Shaping a nanobody against ClpS

The target is ClpS, a bacterial adapter protein that delivers substrates to the ATP-dependent Clp protease. The site is a helical surface where aromatic and aliphatic side chains lie among acidic ones.

Target sequence: MSSCTSCEVKDQTNTAQLPEWGKRYKVILLNDDVTTMDFVVMILLDVFLKSFDDAVELMFQIHYEGMGIAGVYVKEIAEAKQEQVRQLAAAAGFPLRCTLMQE

Starting nanobody: QVQLVESGGGLVQAGGSLRLSCAVSGRISSLDIRGWFRQAPGKEREFVATIIWITGFALYADSVKGRFTISRDTAKNMVFLQMNSLKIEDTALYYCAVTEFRPNSGGRVRRAKDYWGQGTQVTVSS

Computed backbone of the complex, before any changes:
């Protein structure tokens, strides 16, 4: 729910040389045969704060390519996004999978 | 060659209703969003409503929620805007727009092209 404005500006550093706190993770949404396109758009708007055009573009990428990168964040934020997706999908009854991959 | 033709604009009293139509001709992939934008004189063009063509999912600007409804007729390749409870501030030139998505050479779906109509005037009088 809440966002931390100061948190949004940290961790712009190059992760190749960094301790664990500077590493970034791709938050990946995986396509499945049950989760609706509309639900994916809602996730991209609400959790990942995409513009509508970007959310639709990425929803089509997930649907036709099997997966899409919803965002790239430091570990703690990526894990929070993953958990938020899990909770929303469970509440809606969808099996939408969200995985993390170090960038 | 893609063409968008708006119709249904006109003069209407405040509190009244109008229905705008947009006929789309030419070849567009089914991966598109269609919408309505408006521009009053001296102001920047603003978003009104949009619909994901294949699903019918709709999104509205806050200023029109509850009063306007976007809809589609996929067989006729048309998008509509039902405007109810019109206000003087709804006076504007209304444009139909389509944003098309296509796979690029690497197979990744990307925004490909935007199409715009010429606009239809809506004038709301007191």
């Amino acid at each position: 729910m809440s966002s931390c404005t100061s948190c949004e500006v940290k961790d712009q550093t190059n992760t190749a040389q960094l301790p664990e706190w500077g590493k970034r993770y791709k938050v990946i949404l995986l396509n499945d045969d049950v989760t609706t396109m509309d639900f994916v758009v809602m996730i991209l708007l609400d959790v990942f704060l995409k513009s509508f055009d970007d959310a639709v573009e990425l929803m089509f990428q997930i649907h036709y390519e099997g997966m899409g990168i919803a965002g790239v964040y430091v570990k703690e934020i990526a894990e929070a996004k993953q958990e938020q997706v899990r909770q929303l999908a469970a509440a809606a009854g969808f099996p939408l999978r969200c995985t993390l991959m170090q960038e | 060659q893609v063409q968008l033709v708006e119709s249904g604009g006109g003069l209407v009293q405040a509190g009244g209703s109008l229905r705008l139509s947009c006929a789309v001709s030419g070849r567009i992939s089914s991966l598109d969003i269609r919408g309505w934008f408006r521009q009053a004189p001296g102001k920047e063009r603003e978003f009104v409503a949009t619909i994901i063509w294949i699903t019918g999912f709709a999104l509205y600007a806050d200023s029109v929620k509850g009063r306007f409804t976007i809809s589609r007729d996929t067989a006729k390749n048309m998008v509509f805007l039902q405007m109810n409870s019109l206000k003087i501030e709804d006076t504007a030139l209304y444009y139909c727009a389509v944003t098309e998505f296509r796979p690029n050479s690497g197979g990744r779906v990307r925004r490909a092209k935007d199409y715009w109509g010429q606009g239809t005037q809506v004038t709301v009088s007191s």

All structures here are predictions, and each effect on binding is computed from them rather than measured. Residues are numbered sequentially along each chain, not by an antibody scheme.

At the start, the binder's CDR1 loop meets target Phe52, Val56, Phe60 and Tyr64. CDR2 shares Phe52 and Val56 and extends to target Met37, Asp38 and Met42, while CDR3 runs along the target from Asp53 to Glu65. Each round makes one change to the binder and is compared with the best design so far.

What does Phe101Val do in CDR3? It brings a large predicted loss and is dropped. The binder's phenylalanine rests against target Val56, Glu57 and Phe60, whereas with valine the model finds no reliable way to place the binder. A short, branched side chain probably cannot span the surface that the ring covers.

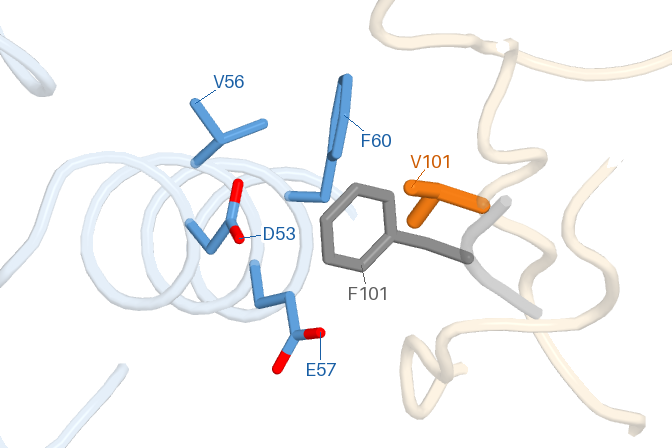
Phe101Val, with the old side chain in gray, the new one in orange, and target Asp53, Val56, Glu57 and Phe60 in blue. Throughout, dashed lines are the polar contacts of just the one model drawn; the discussion ignores those that don't recur across predictions.

How does Asp32Asn fare in CDR1? The design is more likely to bind, by the model, and the change is kept. Both side chains only graze target Phe60, but binder Ile54 now meets target Met37. Removing a negative charge may suit this acidic site, though the contacts at position 32 do not themselves explain the gain.

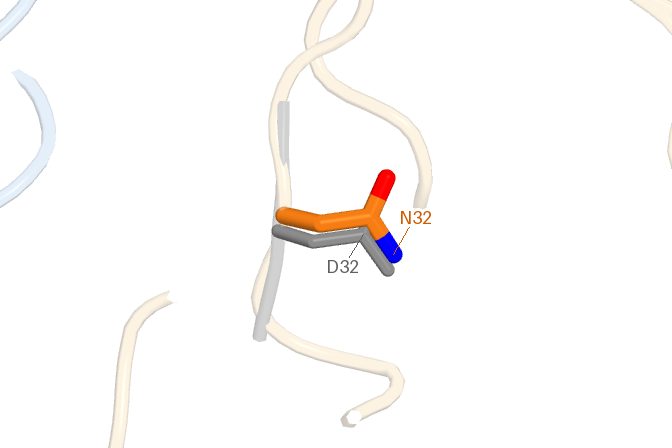
Asp32Asn, with no target residue near enough to be drawn.

What follows from Phe101Tyr, which adds a hydroxyl to the CDR3 ring? The predicted loss is large, so phenylalanine stays. Tyrosine still lies against target Val56, Glu57 and Phe60. Some contacts appear elsewhere, while binder Leu31, Arg108 and Arg111 lose their packing against target Tyr64, Glu65 and Asp53, respectively. Making room for the polar hydroxyl may disturb the wider fit.

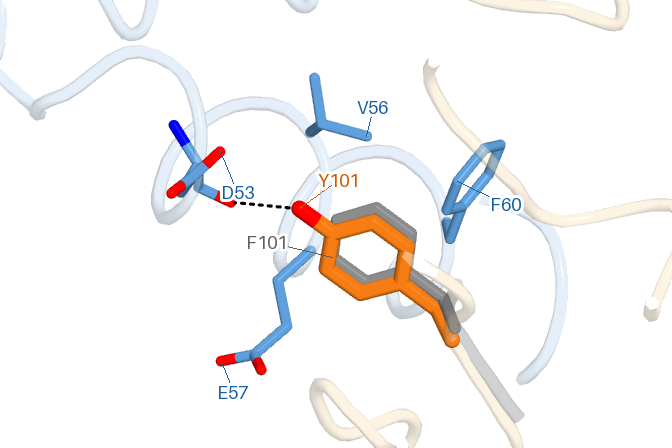
Phe101Tyr beside target Asp53, Val56, Glu57 and Phe60.

What happens with Phe57Lys in CDR2? By the model, binding becomes far less likely, and the change is discarded. Lysine keeps the old contacts with target Asp38 and Met42 but loses target Phe52. It forms no salt bridge with Asp38, so it seems to give up aromatic packing without any return on its charge.

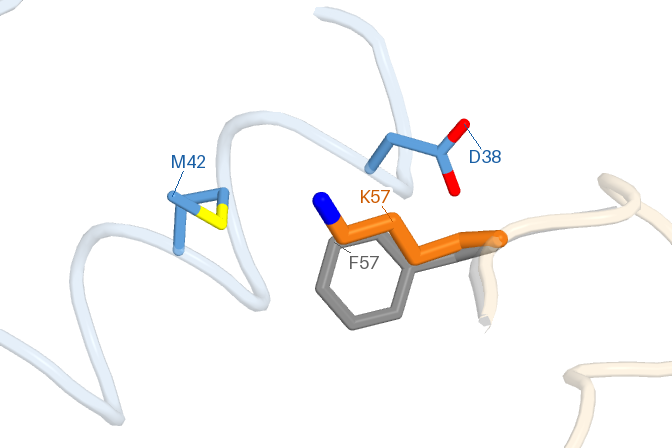
Phe57Lys near target Asp38 and Met42, with the old binder laid onto the new pose.

How does the design respond to Thr50Arg, also in CDR2? This is a predicted gain, and it joins Asp32Asn in the best design so far. Like threonine, arginine leans on target Phe52, but it also forms a salt bridge with target Asp53. Its long side chain appears to serve both needs, with a hydrocarbon stem for the ring and a charged tip for the acid.

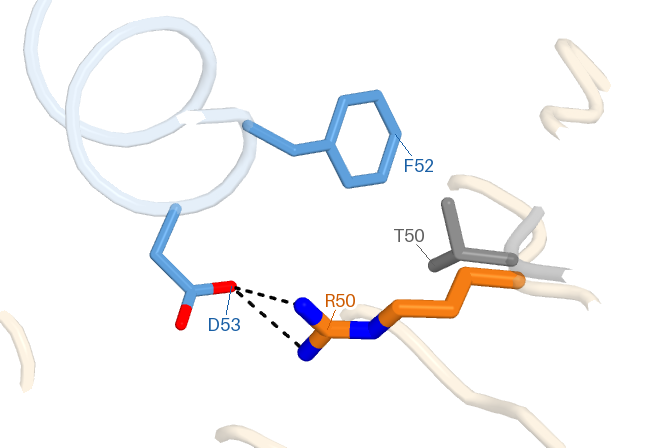
Thr50Arg with target Phe52 and Asp53.

What comes of Phe57Trp, a larger aromatic in CDR2? The model makes it less likely to bind, and phenylalanine is retained. Tryptophan stays in contact with target Asp38 and Phe52 and reaches Val41 and Leu45, but leaves Met42. The loss is milder than with lysine, which suggests that an aromatic ring suits this spot and that the smaller ring fits better.

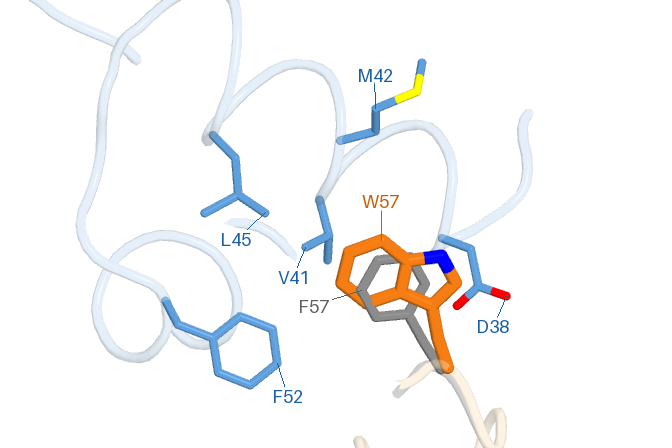
Phe57Trp among target Asp38, Val41, Met42, Leu45 and Phe52.

Where does Phe101Leu in CDR3 leave the design? It suffers a large predicted loss, and the change is set aside. Leucine touches target Glu57 but no longer Val56 or Phe60, and the backbone hydrogen bond between binder Val109 and target Glu65 disappears. Hydrophobicity alone seems insufficient without the reach and flat face of the ring.

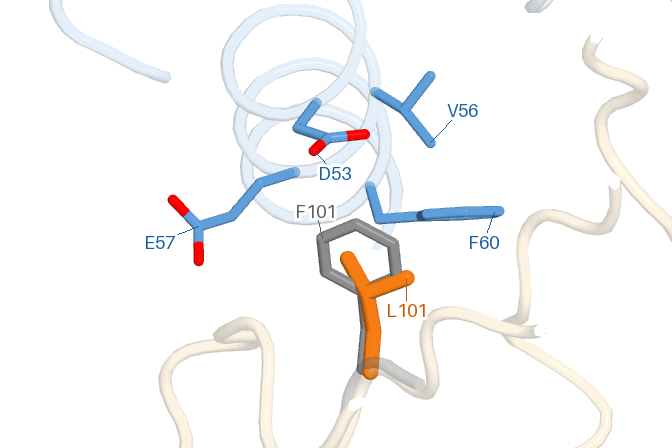
Phe101Leu facing target Asp53, Val56, Glu57 and Phe60.

What is the effect of Leu31Phe in CDR1? The round ends in a predicted loss, so leucine remains. Either residue contacts target Phe60 and Tyr64. With the ring, binder Pro103 also meets Tyr64 and binder Arg108 gains a backbone hydrogen bond to target Glu65, but binder Val109 loses its own to target Gln61. The extra bulk may nudge CDR3 out of its preferred position.

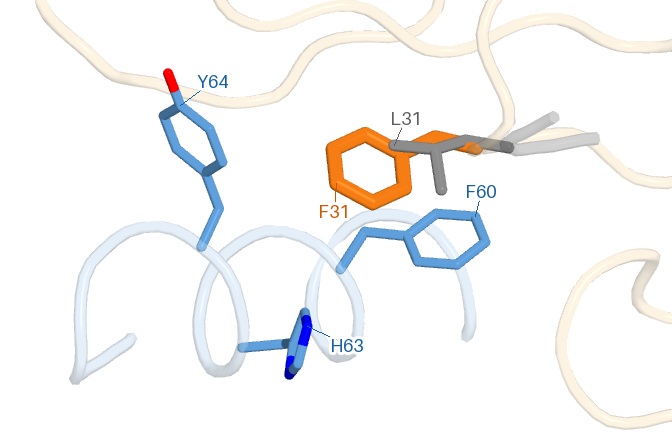
Leu31Phe next to target Phe60, His63 and Tyr64.

How does Gly107Ser play out in CDR3? Predicted binding is essentially unchanged, and the design keeps glycine. Neither residue does more than brush target Glu65, and a new contact between binder Phe57 and target Val41 brings no clear benefit. This position probably lies too near the edge of the interface for a small side chain to matter.

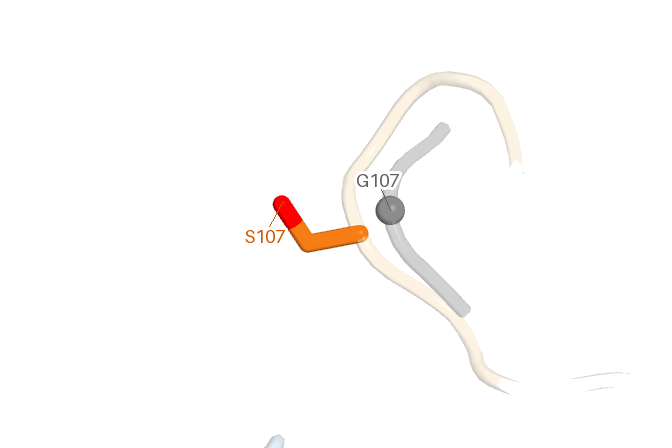
Gly107Ser, with no target residue close enough to appear.

What about Phe101Lys, which puts a positive charge in CDR3? The model finds it far less likely to bind, and it is not adopted. Lysine forms a salt bridge with target Asp53 and still meets Glu57 and Phe60, but gives up Val56. Binder Val109 also loses its backbone hydrogen bonds to target Gln61 and Glu65. The charge pair apparently cannot make up for the missing ring.

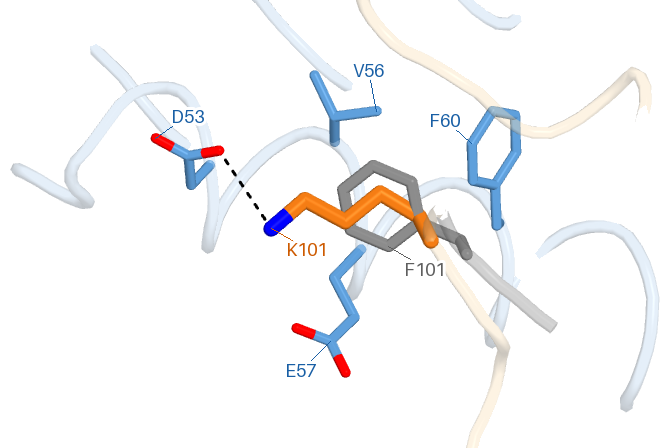
Phe101Lys alongside target Asp53, Val56, Glu57 and Phe60.

What results from Ile52Gly in CDR2? A large predicted loss rules it out. The binder's isoleucine sits against target Phe52 and Val56, and without it no dependable complex emerges. Glycine removes the nonpolar side chain and frees the backbone, and either effect could be responsible.

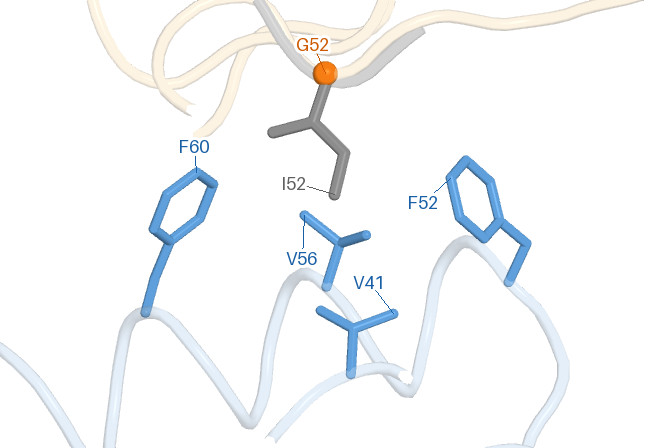
Ile52Gly laid onto the earlier design's pose, with target Val41, Phe52, Val56 and Phe60.

How does Ile33Pro turn out in CDR1? Binding is far less likely in the model, so isoleucine is kept. This isoleucine also presses on target Phe52 and Val56, and the proline variant cannot be positioned with confidence. Proline restricts the backbone and lacks an amide hydrogen, so it may distort the loop as well as alter the packing.

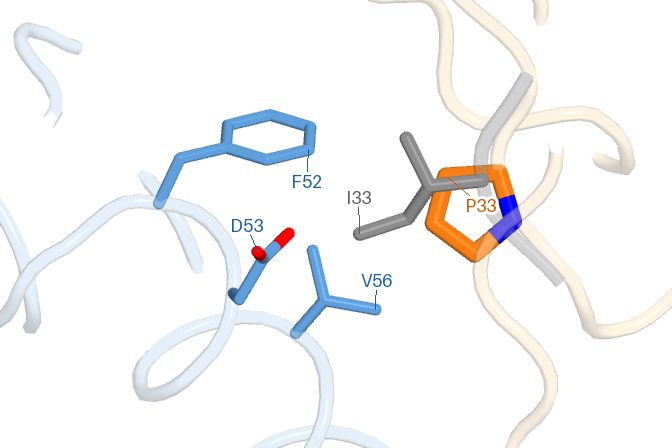
Ile33Pro near target Phe52, Asp53 and Val56.

What does Val109Asn bring to CDR3? It gives a large predicted loss and goes no further. Valine contacts target Phe60 and makes backbone hydrogen bonds with target Gln61 and Glu65. Asparagine holds no consistent contact, and binder Arg108 no longer rests on Glu65. A nonpolar side chain on Phe60 may be what keeps this stretch of backbone in place.

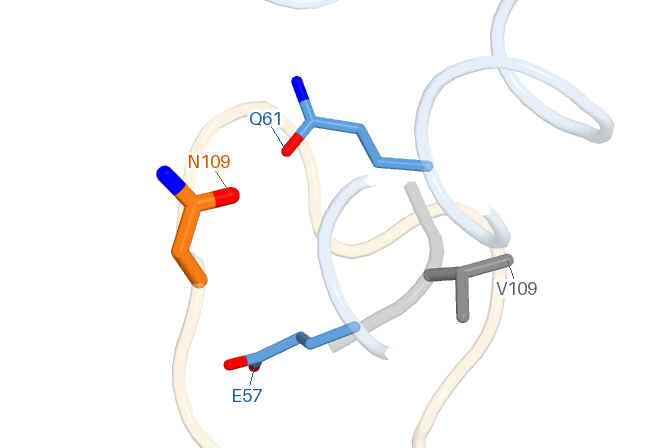
Val109Asn with target Glu57 and Gln61, the old binder laid onto the new pose.

How does the model treat Thr55Asn in CDR2? It makes the design far less likely to bind, and threonine stays. Threonine nestles against target Met37 and hydrogen-bonds to target Asp38, while asparagine hardly reaches either. Both are polar, but threonine's compact pairing of a methyl and a hydroxyl seems better matched to these neighbors.

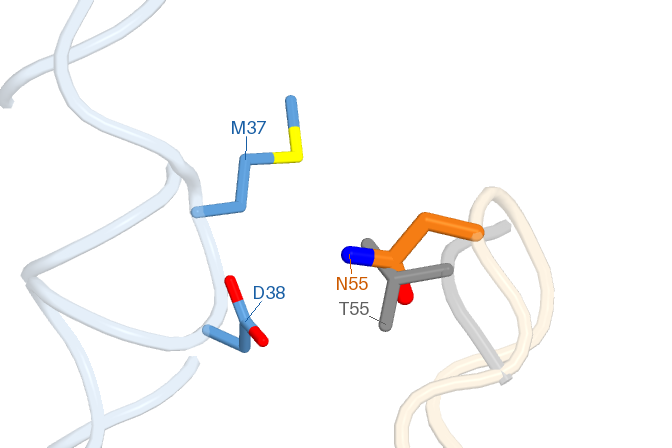
Thr55Asn beside target Met37 and Asp38.

What happens when Arg50His is tried in CDR2? The result is a large predicted loss, and arginine is retained. Histidine preserves the contact with target Phe52 but not the salt bridge to target Asp53. It is shorter and mostly uncharged at neutral pH, which supports the idea that the salt bridge underlies arginine's advantage over threonine.

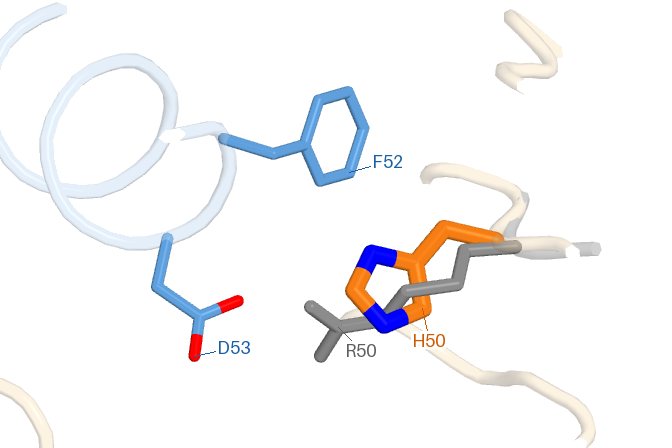
Arg50His facing target Phe52 and Asp53.

What does Val109Ile do in CDR3? By the model, the design is more likely to bind, and the change is carried forward. Isoleucine keeps the contact with target Phe60 and the backbone hydrogen bonds to Gln61 and Glu65, and extends to target Tyr64. Elsewhere, binder Phe57 picks up target Val41, while binder Arg108 loses its packing against Glu65. The added carbon plausibly fills space beside the target's aromatic rings.

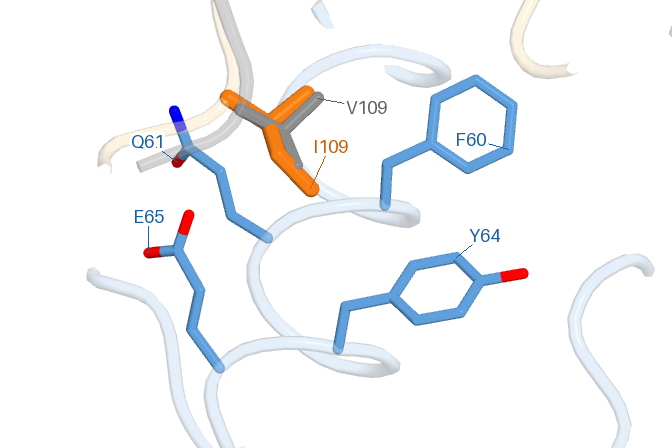
Val109Ile among target Phe60, Gln61, Tyr64 and Glu65.

How does Leu31Phe in CDR1 fare with binder Ile109 in place? The predicted loss is now large, and leucine again remains. The ring contacts target Phe60 and Tyr64 just as leucine does. Despite some new packing nearby, binder Arg108 and Ile109 lose their hydrogen bonds to target Gln61, and binder Phe57 leaves target Val41. Binder positions 31 and 109 share one aromatic patch, so enlarging both may crowd it.

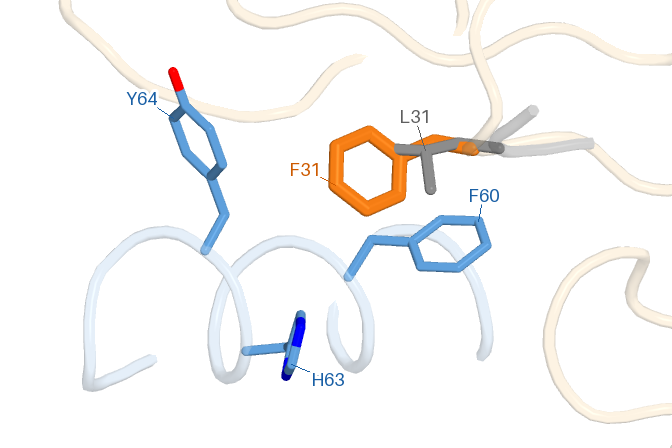
Leu31Phe shown with target Phe60, His63 and Tyr64.

The best design overall carries Asp32Asn, Thr50Arg and Val109Ile, and by the model it is far more likely to bind than the starting nanobody, with a confidently predicted interface.

Final sequence: QVQLVESGGGLVQAGGSLRLSCAVSGRISSLNIRGWFRQAPGKEREFVARIIWITGFALYADSVKGRFTISRDTAKNMVFLQMNSLKIEDTALYYCAVTEFRPNSGGRIRRAKDYWGQGTQVTVSS

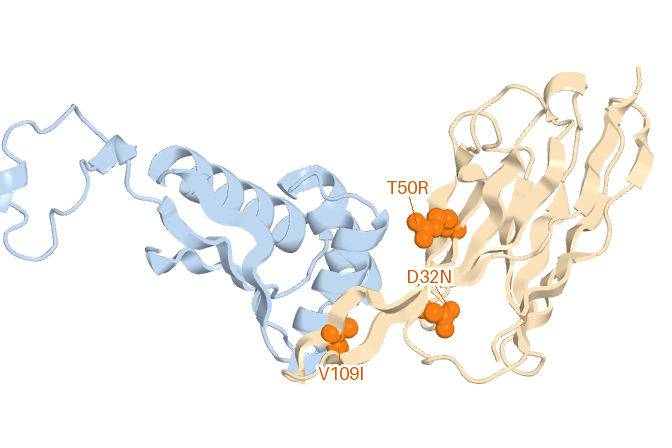
The whole final complex, with the target in pale blue, the binder in pale orange and the side chains that differ from the start as orange spheres.

Against ClpS, the predictions favor a closely fitted nonpolar core. Binder Ile33 and Ile52 cover target Phe52 and Val56, binder Phe101 spans target Val56, Glu57 and Phe60, and binder Phe57 links target Met42 and Phe52. At target Phe60 and Tyr64, the best pairing tried is binder Leu31 with Ile109, whose backbone hydrogen-bonds to target Gln61 and Glu65.

Around that core, they favor residues that complement the acidic surface: binder Arg50 for target Asp53, binder Thr55 for target Asp38, and neutral asparagine over aspartate at binder position 32. Positive charge is predicted to help where it adds a salt bridge and preserves the packing. What they weigh against in the binder is trading core side chains for smaller, polar or charged ones, placing proline at 33, and adding bulk at 31, 57 or 101.